# Designing a nanobody against a bacterial DUF985 protein

A loop phenylalanine, flanked by an aspartate and an alanine, is the landmark of this site on a bacterial DUF985 domain-containing protein. The binder facing it is a nanobody of 121 residues.

Target sequence: MMQDLIRQLDLRPHPEGGHYRETLRLPPGSDGRSRMTAILFLLGPGERSHWHRVDAAELWLWHAGAPLTLAIADEPPLRLGANVTAGERPQALVPADAWQAAWAEQGWALVSCVVAPGFDFAGFELAPPDWQPRG

Starting nanobody: QVQLVESGGGLVQAGGSLRLSCAASGFTSGILAMYWYRQAPGKEREWVAAIDSETGSTRYADSVKGRFTISRDNAKNTVYLQMNSLKPEDTAVYYCNVLAQDENGRFKSYWGQGTQVTVSA

This is the structural model for those sequences.
């Protein structure tokens, strides 16, 4: 169980699934929106980051634990992790407005998610529970 | 138990104004964000405006920027859409959408039944 990580990192549940804490929020630009935000994000075994999209580009950076599968709609899934020679990527970019989902089948995975311009829930959309991208 | 009740729709002349309300009740924890969508006859539902409940940050579709204002009253769990300078192309059923926790602590999106806005030339 990963409850010690949740407590030690002071994480709270995320609407998409998993647990997170915002670690960075840069001051707003001229439009009143933060220029960049970052979170720590923890996804446990059997948990999913359900299909969602954000109105800004989002960079996923893998830190620790099991490999993480990252799905971007209409693309083959990616594997985030440390084993570069086996095709795992330490980081991946999700374009703005692209539907995305993630899960960690082999155990918990710890990542950062960096969003620029910065994240808030006004720019967030969670898909219905049974929704999948085409195909 | 969760209910979203929209009101404030009606018939208005072009150039006029309407204020839509959406009263939210029955949730067990805070609302994360509130949204307005609309659907015109024969078209797909489109997003109109959003407000983050914690920060108050707002977003607007380009077609309504400068004319519509989303706001909230957290004490009443109510979100508003002030619609000014209405055009015939704003004619649609307007839907309230809320991101919140359900009774079991799961996050999900809730929809109202909609309120009709008709803008005559």
């Amino acid at each position: 169980m990963m409850q010690d990580l949740i407590r030690q990192l002071d994480l709270r549940p995320h609407p998409e699934g998993g647990h997170y804490r915002e670690t960075l929020r840069l001051p707003p630009g001229s439009d009143g929106r933060s220029r960049m935000t970052a979170i720590l994000f923890l996804l446990g075994p059997g948990e999913r980051s359900h299909w969602h999209r954000v109105d800004a580009a989002e960079l996923w950076l893998w830190h620790a634990g099991a490999p993480l599968t990252l799905a971007i709609a209409d693309e083959p899934p990616l594997r985030l992790g440390a084993n570069v020679t086996a095709g795992e990527r330490p980081q991946a970019l999700v374009p703005a407005d692209a539907w995305q989902a993630a899960w960690a089948e082999q155990g918990w995975a710890l990542v950062s998610c960096v969003v620029a311009p910065g994240f808030d829930f006004a720019g967030f959309e969670l898909a219905p529970p049974d929704w999948q991208p085409r195909g | 138990q969760v209910q979203l009740v929209e009101s404030g729709g009606g018939l208005v002349q072009a150039g006029g104004s309407l204020r839509l309300s959406c009263a939210a009740s029955g949730f067990t924890s805070g609302i994360l964000a509130m949204y307005w969508y609309r659907q015109a006859p024969g078209k797909e539902r489109e997003w109109v405006a959003a407000i983050d409940s914690e920060t108050g940050s707002t977003r607007y579709a380009d077609s309504v920027k400068g004319r519509f204002t989303i706001s909230r009253d957290n004490a009443k769990n109510t979100v508003y859409l002030q619609m000014n300078s209405l055009k015939p192309e704003d004619t649609a059923v307007y839907y309230c959408n809320v991101l919140a926790q359900d009774e079991n602590g799961r996050f999900k999106s809730y929809w109202g039944q909609g309120t009709q806005v008709t803008v005559s030339a």

Every structure and every change in binding described here comes from a computer model's assessment of predicted interfaces, with nothing measured. Residues are numbered sequentially along each chain, without an antibody numbering scheme. All substitutions are in the binder, and each candidate is made from, and compared with, the best design so far, called the template.

## CDR2 and the target's charged patch

Problem: What does D52L, a leucine in place of an aspartate in CDR2, do to the starting design?

Solution: Predicted affinity is far lower. Binder Asp52 lies close to target Asp120, so removing its negative charge might seem helpful. But it also hydrogen-bonds to the backbone of target Phe121, which a leucine side chain cannot do. The model finds no reliable placement for this candidate.

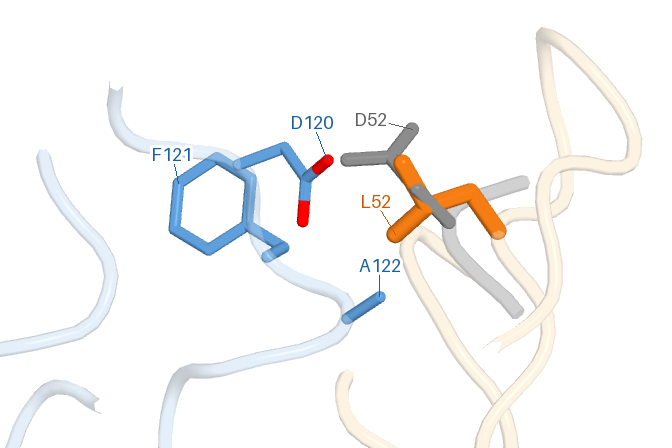
D52L near target Asp120, Phe121 and Ala122, with the old side chain in gray, the new one in orange and target residues in blue. The close-ups each come from a single predicted structure, whose polar contacts are dashed; the discussion ignores those that don't recur across predictions.

Problem: How does S57R+L99W, enlarging side chains in CDR2 and CDR3, fare?

Solution: By the model, it is much less likely to bind. In the template, binder Ser57 hydrogen-bonds to target Asp120, and binder Leu99 rests against target Pro15, Phe121 and Phe124. The candidate has no dependable structure, so either substitution could be responsible.

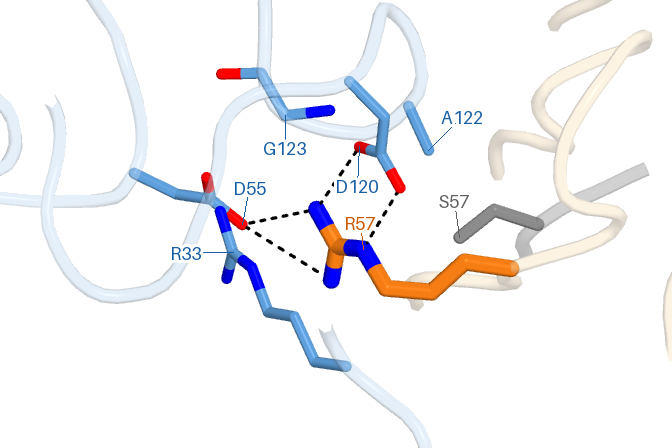
S57R with target Arg33, Asp55, Asp120, Ala122 and Gly123.

Problem: What about R59Y+F107L, again in CDR2 and CDR3?

Solution: Predicted affinity falls steeply. Binder Arg59 forms salt bridges with target Asp55 and Asp120, while binder Phe107 covers target Pro13, His14 and Pro15. Tyrosine lacks the charge and leucine lacks the ring, but with the complex left uncertain, their effects cannot be separated.

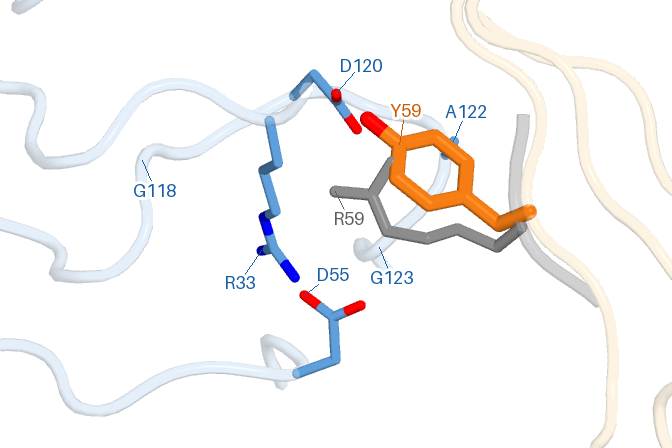
R59Y laid onto the earlier design's pose, near target Arg33, Asp55, Asp120 and Ala122.

## The surface around target Pro15 and Phe121

Problem: What happens when L32F+L99F places aromatic rings in CDR1 and CDR3?

Solution: Predicted affinity is lower. Binder Phe99 keeps the leucine's contacts and also reaches target Leu126, whereas binder Phe32 holds target Phe121 but loses Pro15. Both rings meet Phe121, so they may crowd each other.

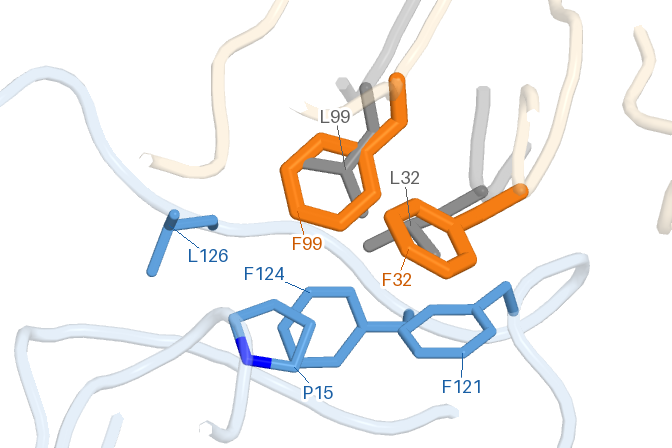
L32F+L99F against target Pro15, Phe121, Phe124 and Leu126.

Problem: And if the pairing is L32F+S57R, in CDR1 and CDR2?

Solution: Predicted affinity is higher, and this candidate becomes the template. Binder Phe32 touches both Pro15 and Phe121 of the target. Where the serine offered a hydrogen bond, binder Arg57 forms salt bridges with target Asp55 and Asp120 and lies along Ala122, despite the like charge of nearby target Arg33.

Binder Arg59 leaves target Arg33 and Asp120 and pairs with Asp97 as well as Asp55. Binder Phe107 gains a backbone hydrogen bond to target Pro15. Neither substitution can claim the gain alone, but their success together casts suspicion on their earlier partners at position 99.

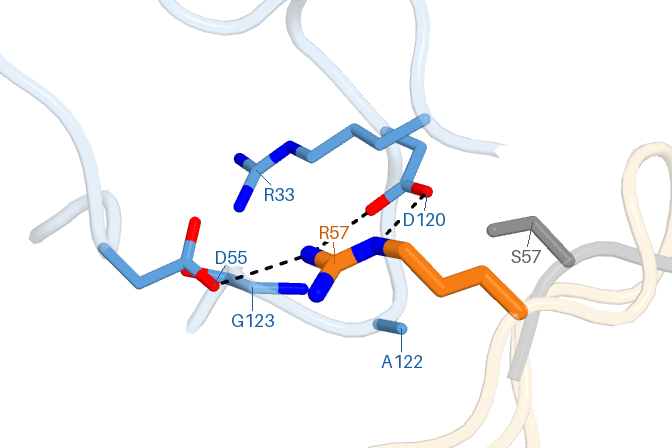
S57R among target Arg33, Asp55, Asp120, Ala122 and Gly123.

Problem: How does the new template respond to F32L+F107K, restoring the CDR1 leucine and adding a charge to CDR3?

Solution: The model makes binding far less likely. Binder Leu32 keeps target Phe121 but loses Pro15. Binder Phe107 had spread across target His14, Pro15, Glu16, Phe121, Phe124 and Leu126. The lysine hydrogen-bonds to His14 and still meets the phenylalanines, but the backbone bond to Pro15 is gone. Losing hold of that proline from both sides may explain the drop.

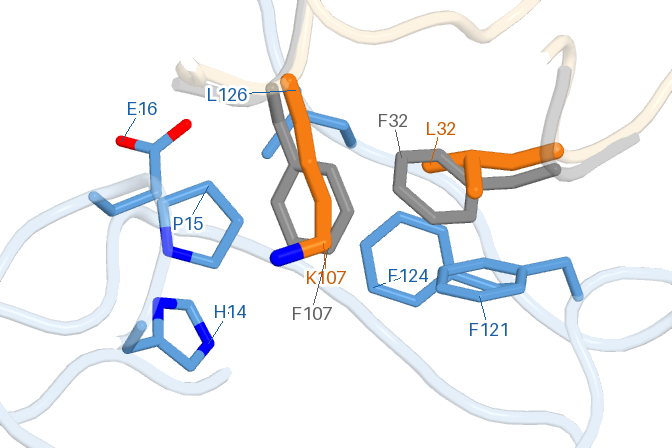
F32L+F107K near target His14, Pro15, Glu16, Phe121, Phe124 and Leu126.

Problem: What follows from A33G+L99K, in CDR1 and CDR3?

Solution: There is a large fall in predicted affinity. Both original side chains lean on target Phe121. Binder Gly33 only grazes it, and binder Lys99 retains just target Phe124, bringing a charge to a nonpolar surface. Binder Phe107 also loses target Glu16 and its backbone bond to Pro15. Uncovering Phe121 is a plausible cost, to which either substitution may contribute.

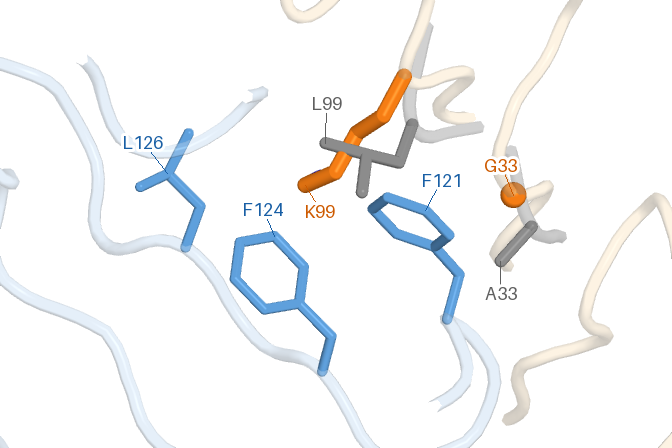
A33G+L99K near target Phe121, Phe124 and Leu126.

Problem: What does F107G, which removes a whole CDR3 side chain, do?

Solution: Predicted affinity is about the same, and the template stays. The ring's broad contacts vanish, yet binder Gly107 keeps the backbone hydrogen bond to target Pro15, and binder Leu99 now touches that proline. The backbone may matter more here than the ring.

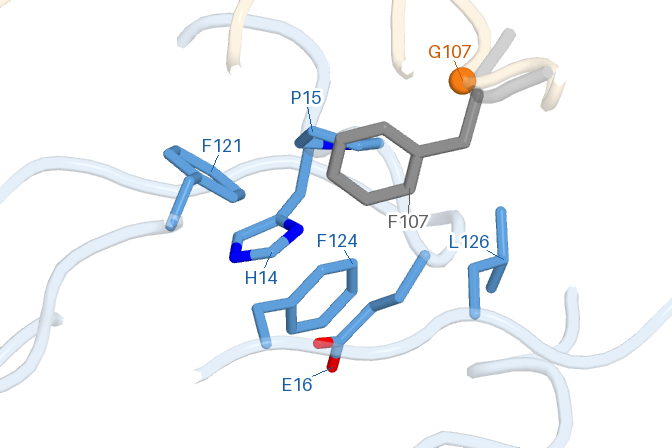
F107G beside target His14, Pro15, Glu16, Phe121, Phe124 and Leu126.

## Target Asp55 and the loop around Phe121

Problem: How does R59K, an exchange of positive side chains in CDR2, compare?

Solution: By the model, it is about as likely to bind, so Arg59 remains. Binder Lys59 keeps the salt bridge with target Asp55 while giving up the arginine's bridge to Asp97 and its contact with Ala122. Asp55 appears to be the partner that counts.

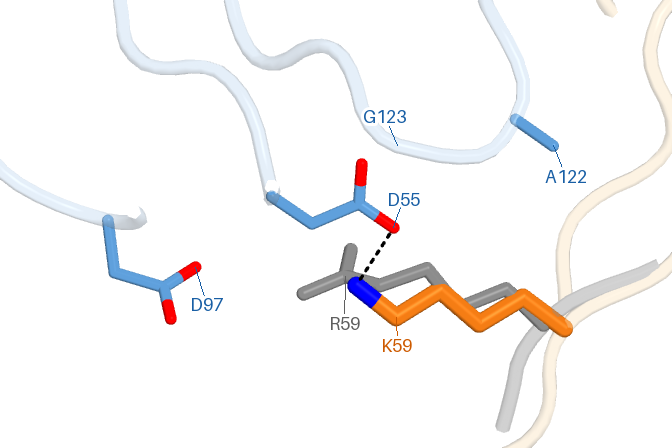
R59K with target Asp55, Asp97, Ala122 and Gly123.

Problem: What is the effect of D52E, which lengthens the CDR2 acid by one carbon?

Solution: Predicted affinity is much lower. Binder Asp52 fits against target Asp120, Phe121 and Ala122 while bonding to the Phe121 backbone. With glutamate, the model cannot settle on a trustworthy complex. Since the charge is unchanged, reach and geometry probably matter.

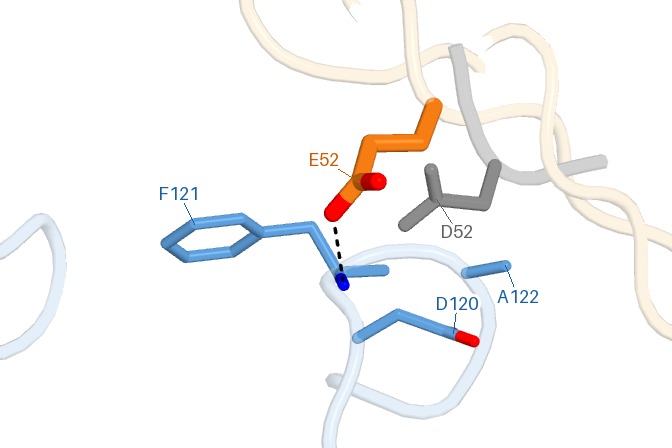
D52E beside target Asp120, Phe121 and Ala122.

Problem: What does F32S, putting a small polar residue in CDR1, bring?

Solution: The candidate is less likely to bind, by the model. Binder Ser32 still touches target Phe121 but no longer reaches Pro15. Binder Phe107 loses its backbone bond to Pro15 and its contacts with target Glu16 and Phe121. The CDR1 ring may therefore help to seat CDR3 as well.

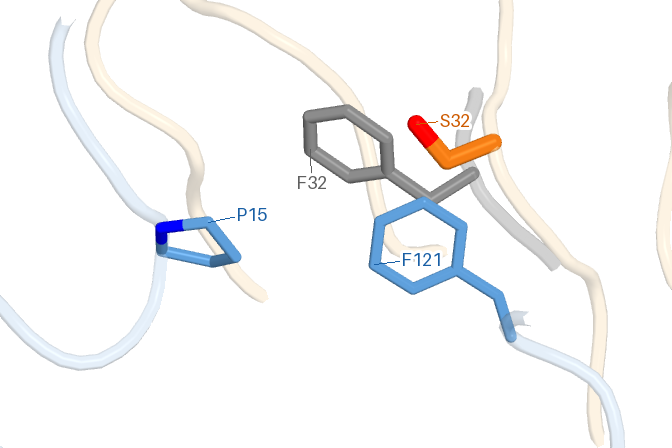
F32S facing target Pro15 and Phe121.

Problem: How does L99I, a swap between isomers in CDR3, turn out?

Solution: Predicted affinity drops sharply. Binder Leu99 touches target Phe121 and Phe124, but isoleucine reaches only Phe124, and binder Phe107 loses target Glu16 and Phe124. Isoleucine branches closer to the backbone, which suggests that this spot needs leucine's shape as well as its hydrophobicity.

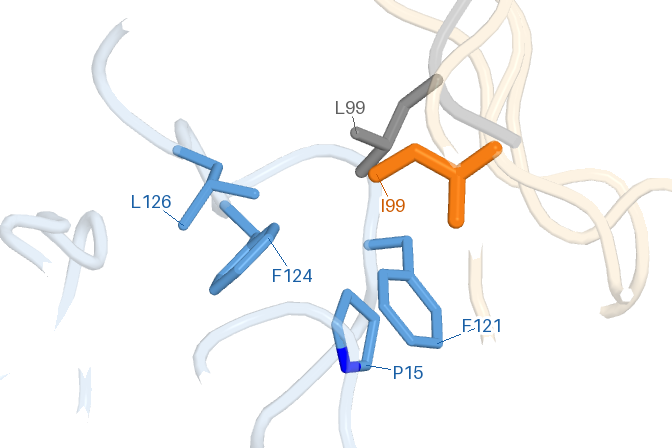
L99I near target Pro15, Phe121, Phe124 and Leu126.

## CDR3 and the target's strands

Problem: What happens with S109Y, toward the end of CDR3?

Solution: Predicted affinity rises, making this the template. Binder Ser109 has no lasting contact with the target. Tyrosine is long enough to rest against target Leu126 and hydrogen-bond to its backbone, extending the interface along a strand. Meanwhile, binder Arg59 trades its salt bridge with target Asp97 for a hydrogen bond to the backbone of Ala122.

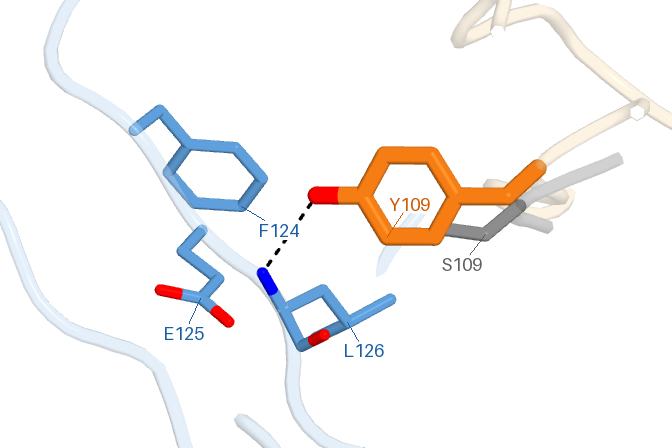
S109Y alongside target Phe124, Glu125 and Leu126.

Problem: What does F107G do in CDR3 now that Tyr109 is present?

Solution: This time the model makes binding more likely, and Gly107 is carried forward. In the Tyr109 template, binder Phe107 still covers target His14, Pro15, Glu16, Phe121, Phe124 and Leu126, but lacks the backbone hydrogen bond to Pro15. Glycine restores it.

Binder Phe32 regains target Pro15, binder Gln101 bonds to the backbone of target Pro13, and binder Thr55 bonds to target Asp120. Perhaps the rings at 107 and 109 compete for room near Leu126. A substitution that is neutral in one template can help in another.

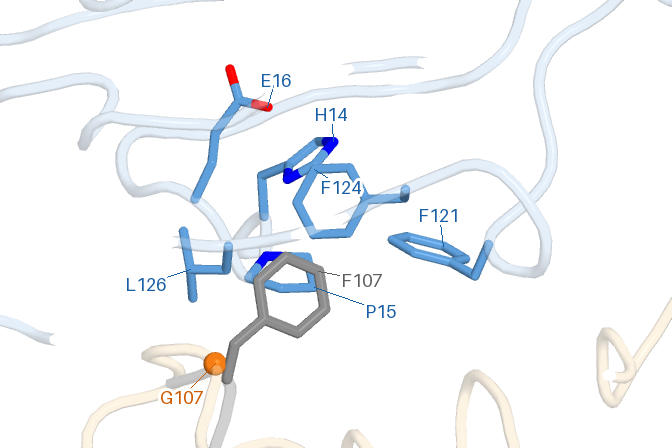
F107G with target His14, Pro15, Glu16, Phe121, Phe124 and Leu126.

## The target surface from Asp55 to Pro13

Problem: How does R59K in CDR2 fare with Gly107 and Tyr109 in place?

Solution: Predicted affinity is essentially unchanged, and the template keeps Arg59. Binder Lys59 gives up target Gly123 and Ala122, including the backbone hydrogen bond, and binder Thr55 loses its bond to target Asp120. Again the salt bridge with target Asp55 survives, and it seems to suffice.

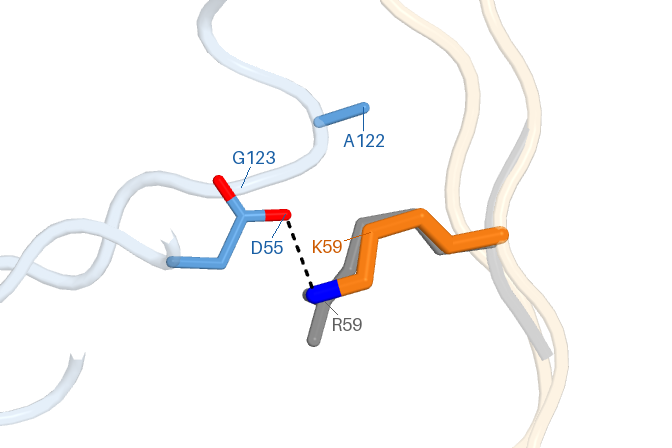
R59K near target Asp55, Ala122 and Gly123.

Problem: What about D52T, placing a small, neutral, polar residue in CDR2?

Solution: By the model, binding is much less likely. Binder Thr52 only brushes target Asp120, Phe121 and Ala122, without the aspartate's hydrogen bond to the Phe121 backbone. The nanobody shifts, and binder Thr55 and Gln101 lose their bonds to target Asp120 and Pro13. Together with the leucine and glutamate results, this suggests that Asp52 positions the whole interface.

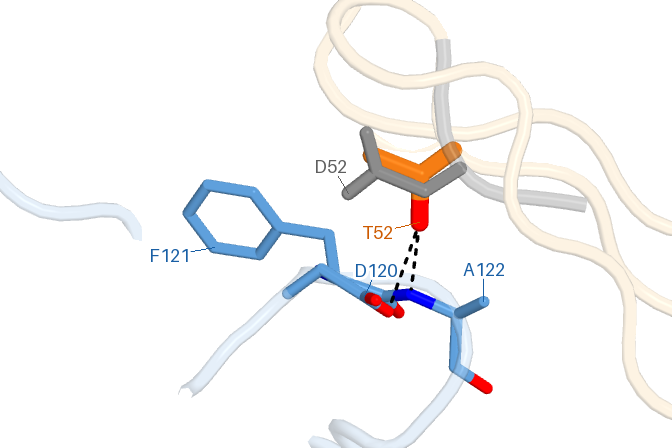
D52T near target Asp120, Phe121 and Ala122.

Problem: What comes of L99F+G107S, both in CDR3?

Solution: Predicted affinity is far lower, and no credible complex emerges. The template has binder Leu99 against target Phe121 and Phe124, and binder Gly107 bonded to the Pro15 backbone. Added bulk at either position could upset this fit, but the pair does not reveal which.

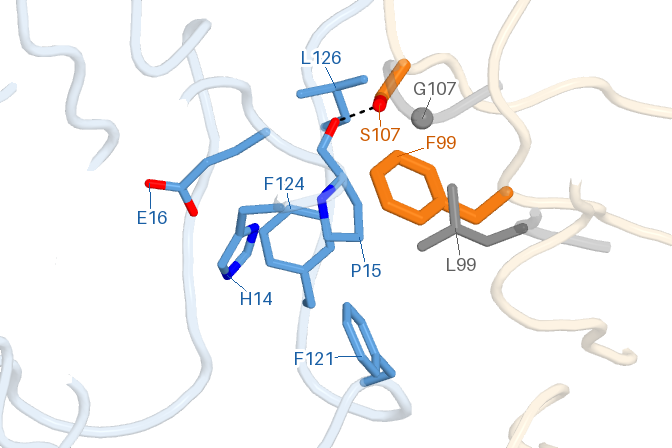
L99F+G107S near target His14, Pro15, Glu16, Phe121, Phe124 and Leu126.

Problem: How does A50T+G105N, adding polar side chains to CDR2 and CDR3, compare?

Solution: Predicted affinity holds roughly level, and neither substitution is kept. Binder Thr50 meets target Ala122 as the alanine does, and binder Asn105 settles against target Pro13, which the glycine only skims. Binder Asp52 and Thr55 add packing against target Phe121 and Asp120, respectively. However, binder Tyr35 loses its bond to the Phe121 backbone, and binder Arg59 loses packing against target Asp55 and Gly123. The gains and losses may cancel.

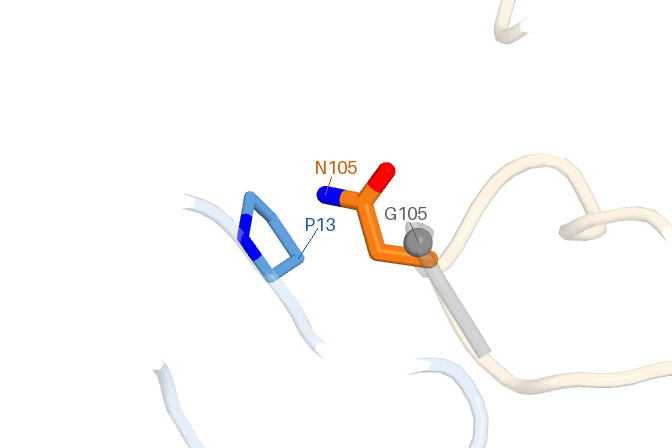
G105N beside target Pro13.

## The whole interface

The best design carries L32F+S57R+F107G+S109Y. Its predicted affinity is far higher than that of the starting nanobody, and the model is confident in its interface.

Final sequence: QVQLVESGGGLVQAGGSLRLSCAASGFTSGIFAMYWYRQAPGKEREWVAAIDSETGRTRYADSVKGRFTISRDNAKNTVYLQMNSLKPEDTAVYYCNVLAQDENGRGKYYWGQGTQVTVSA

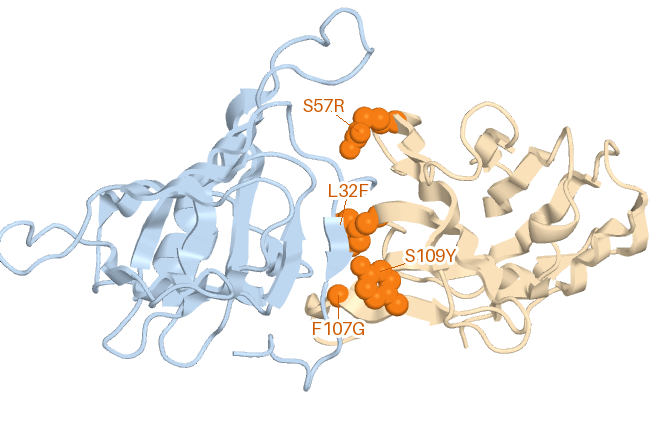
The final complex, with the target in pale blue, the binder in pale orange and the side chains that differ from the start as orange spheres.

The predictions favor a close nonpolar fit around target Phe121, supplied by binder Phe32, Ala33 and Leu99, with Phe32 also reaching target Pro15 and Leu99 reaching Phe124. Binder Tyr35 and Asp52 hydrogen-bond to the Phe121 backbone, and aspartate is preferred at 52 despite the neighboring negative charge.

At the target's acidic patch, the model favors positive side chains: binder Arg57 for Asp55 and Asp120, and arginine or lysine at binder position 59 for Asp55. In CDR3, it favors Tyr109 against target Leu126, combined with a glycine at 107 that bonds backbone to backbone with target Pro15.

The predictions argue against leucine, glutamate or threonine at binder position 52, serine at 32 and isoleucine at 99. Aromatic or charged residues at 99, tyrosine at 59, glycine at 33, and leucine, lysine or serine at 107 also call for caution, although each appears only in a poorly faring pair of substitutions.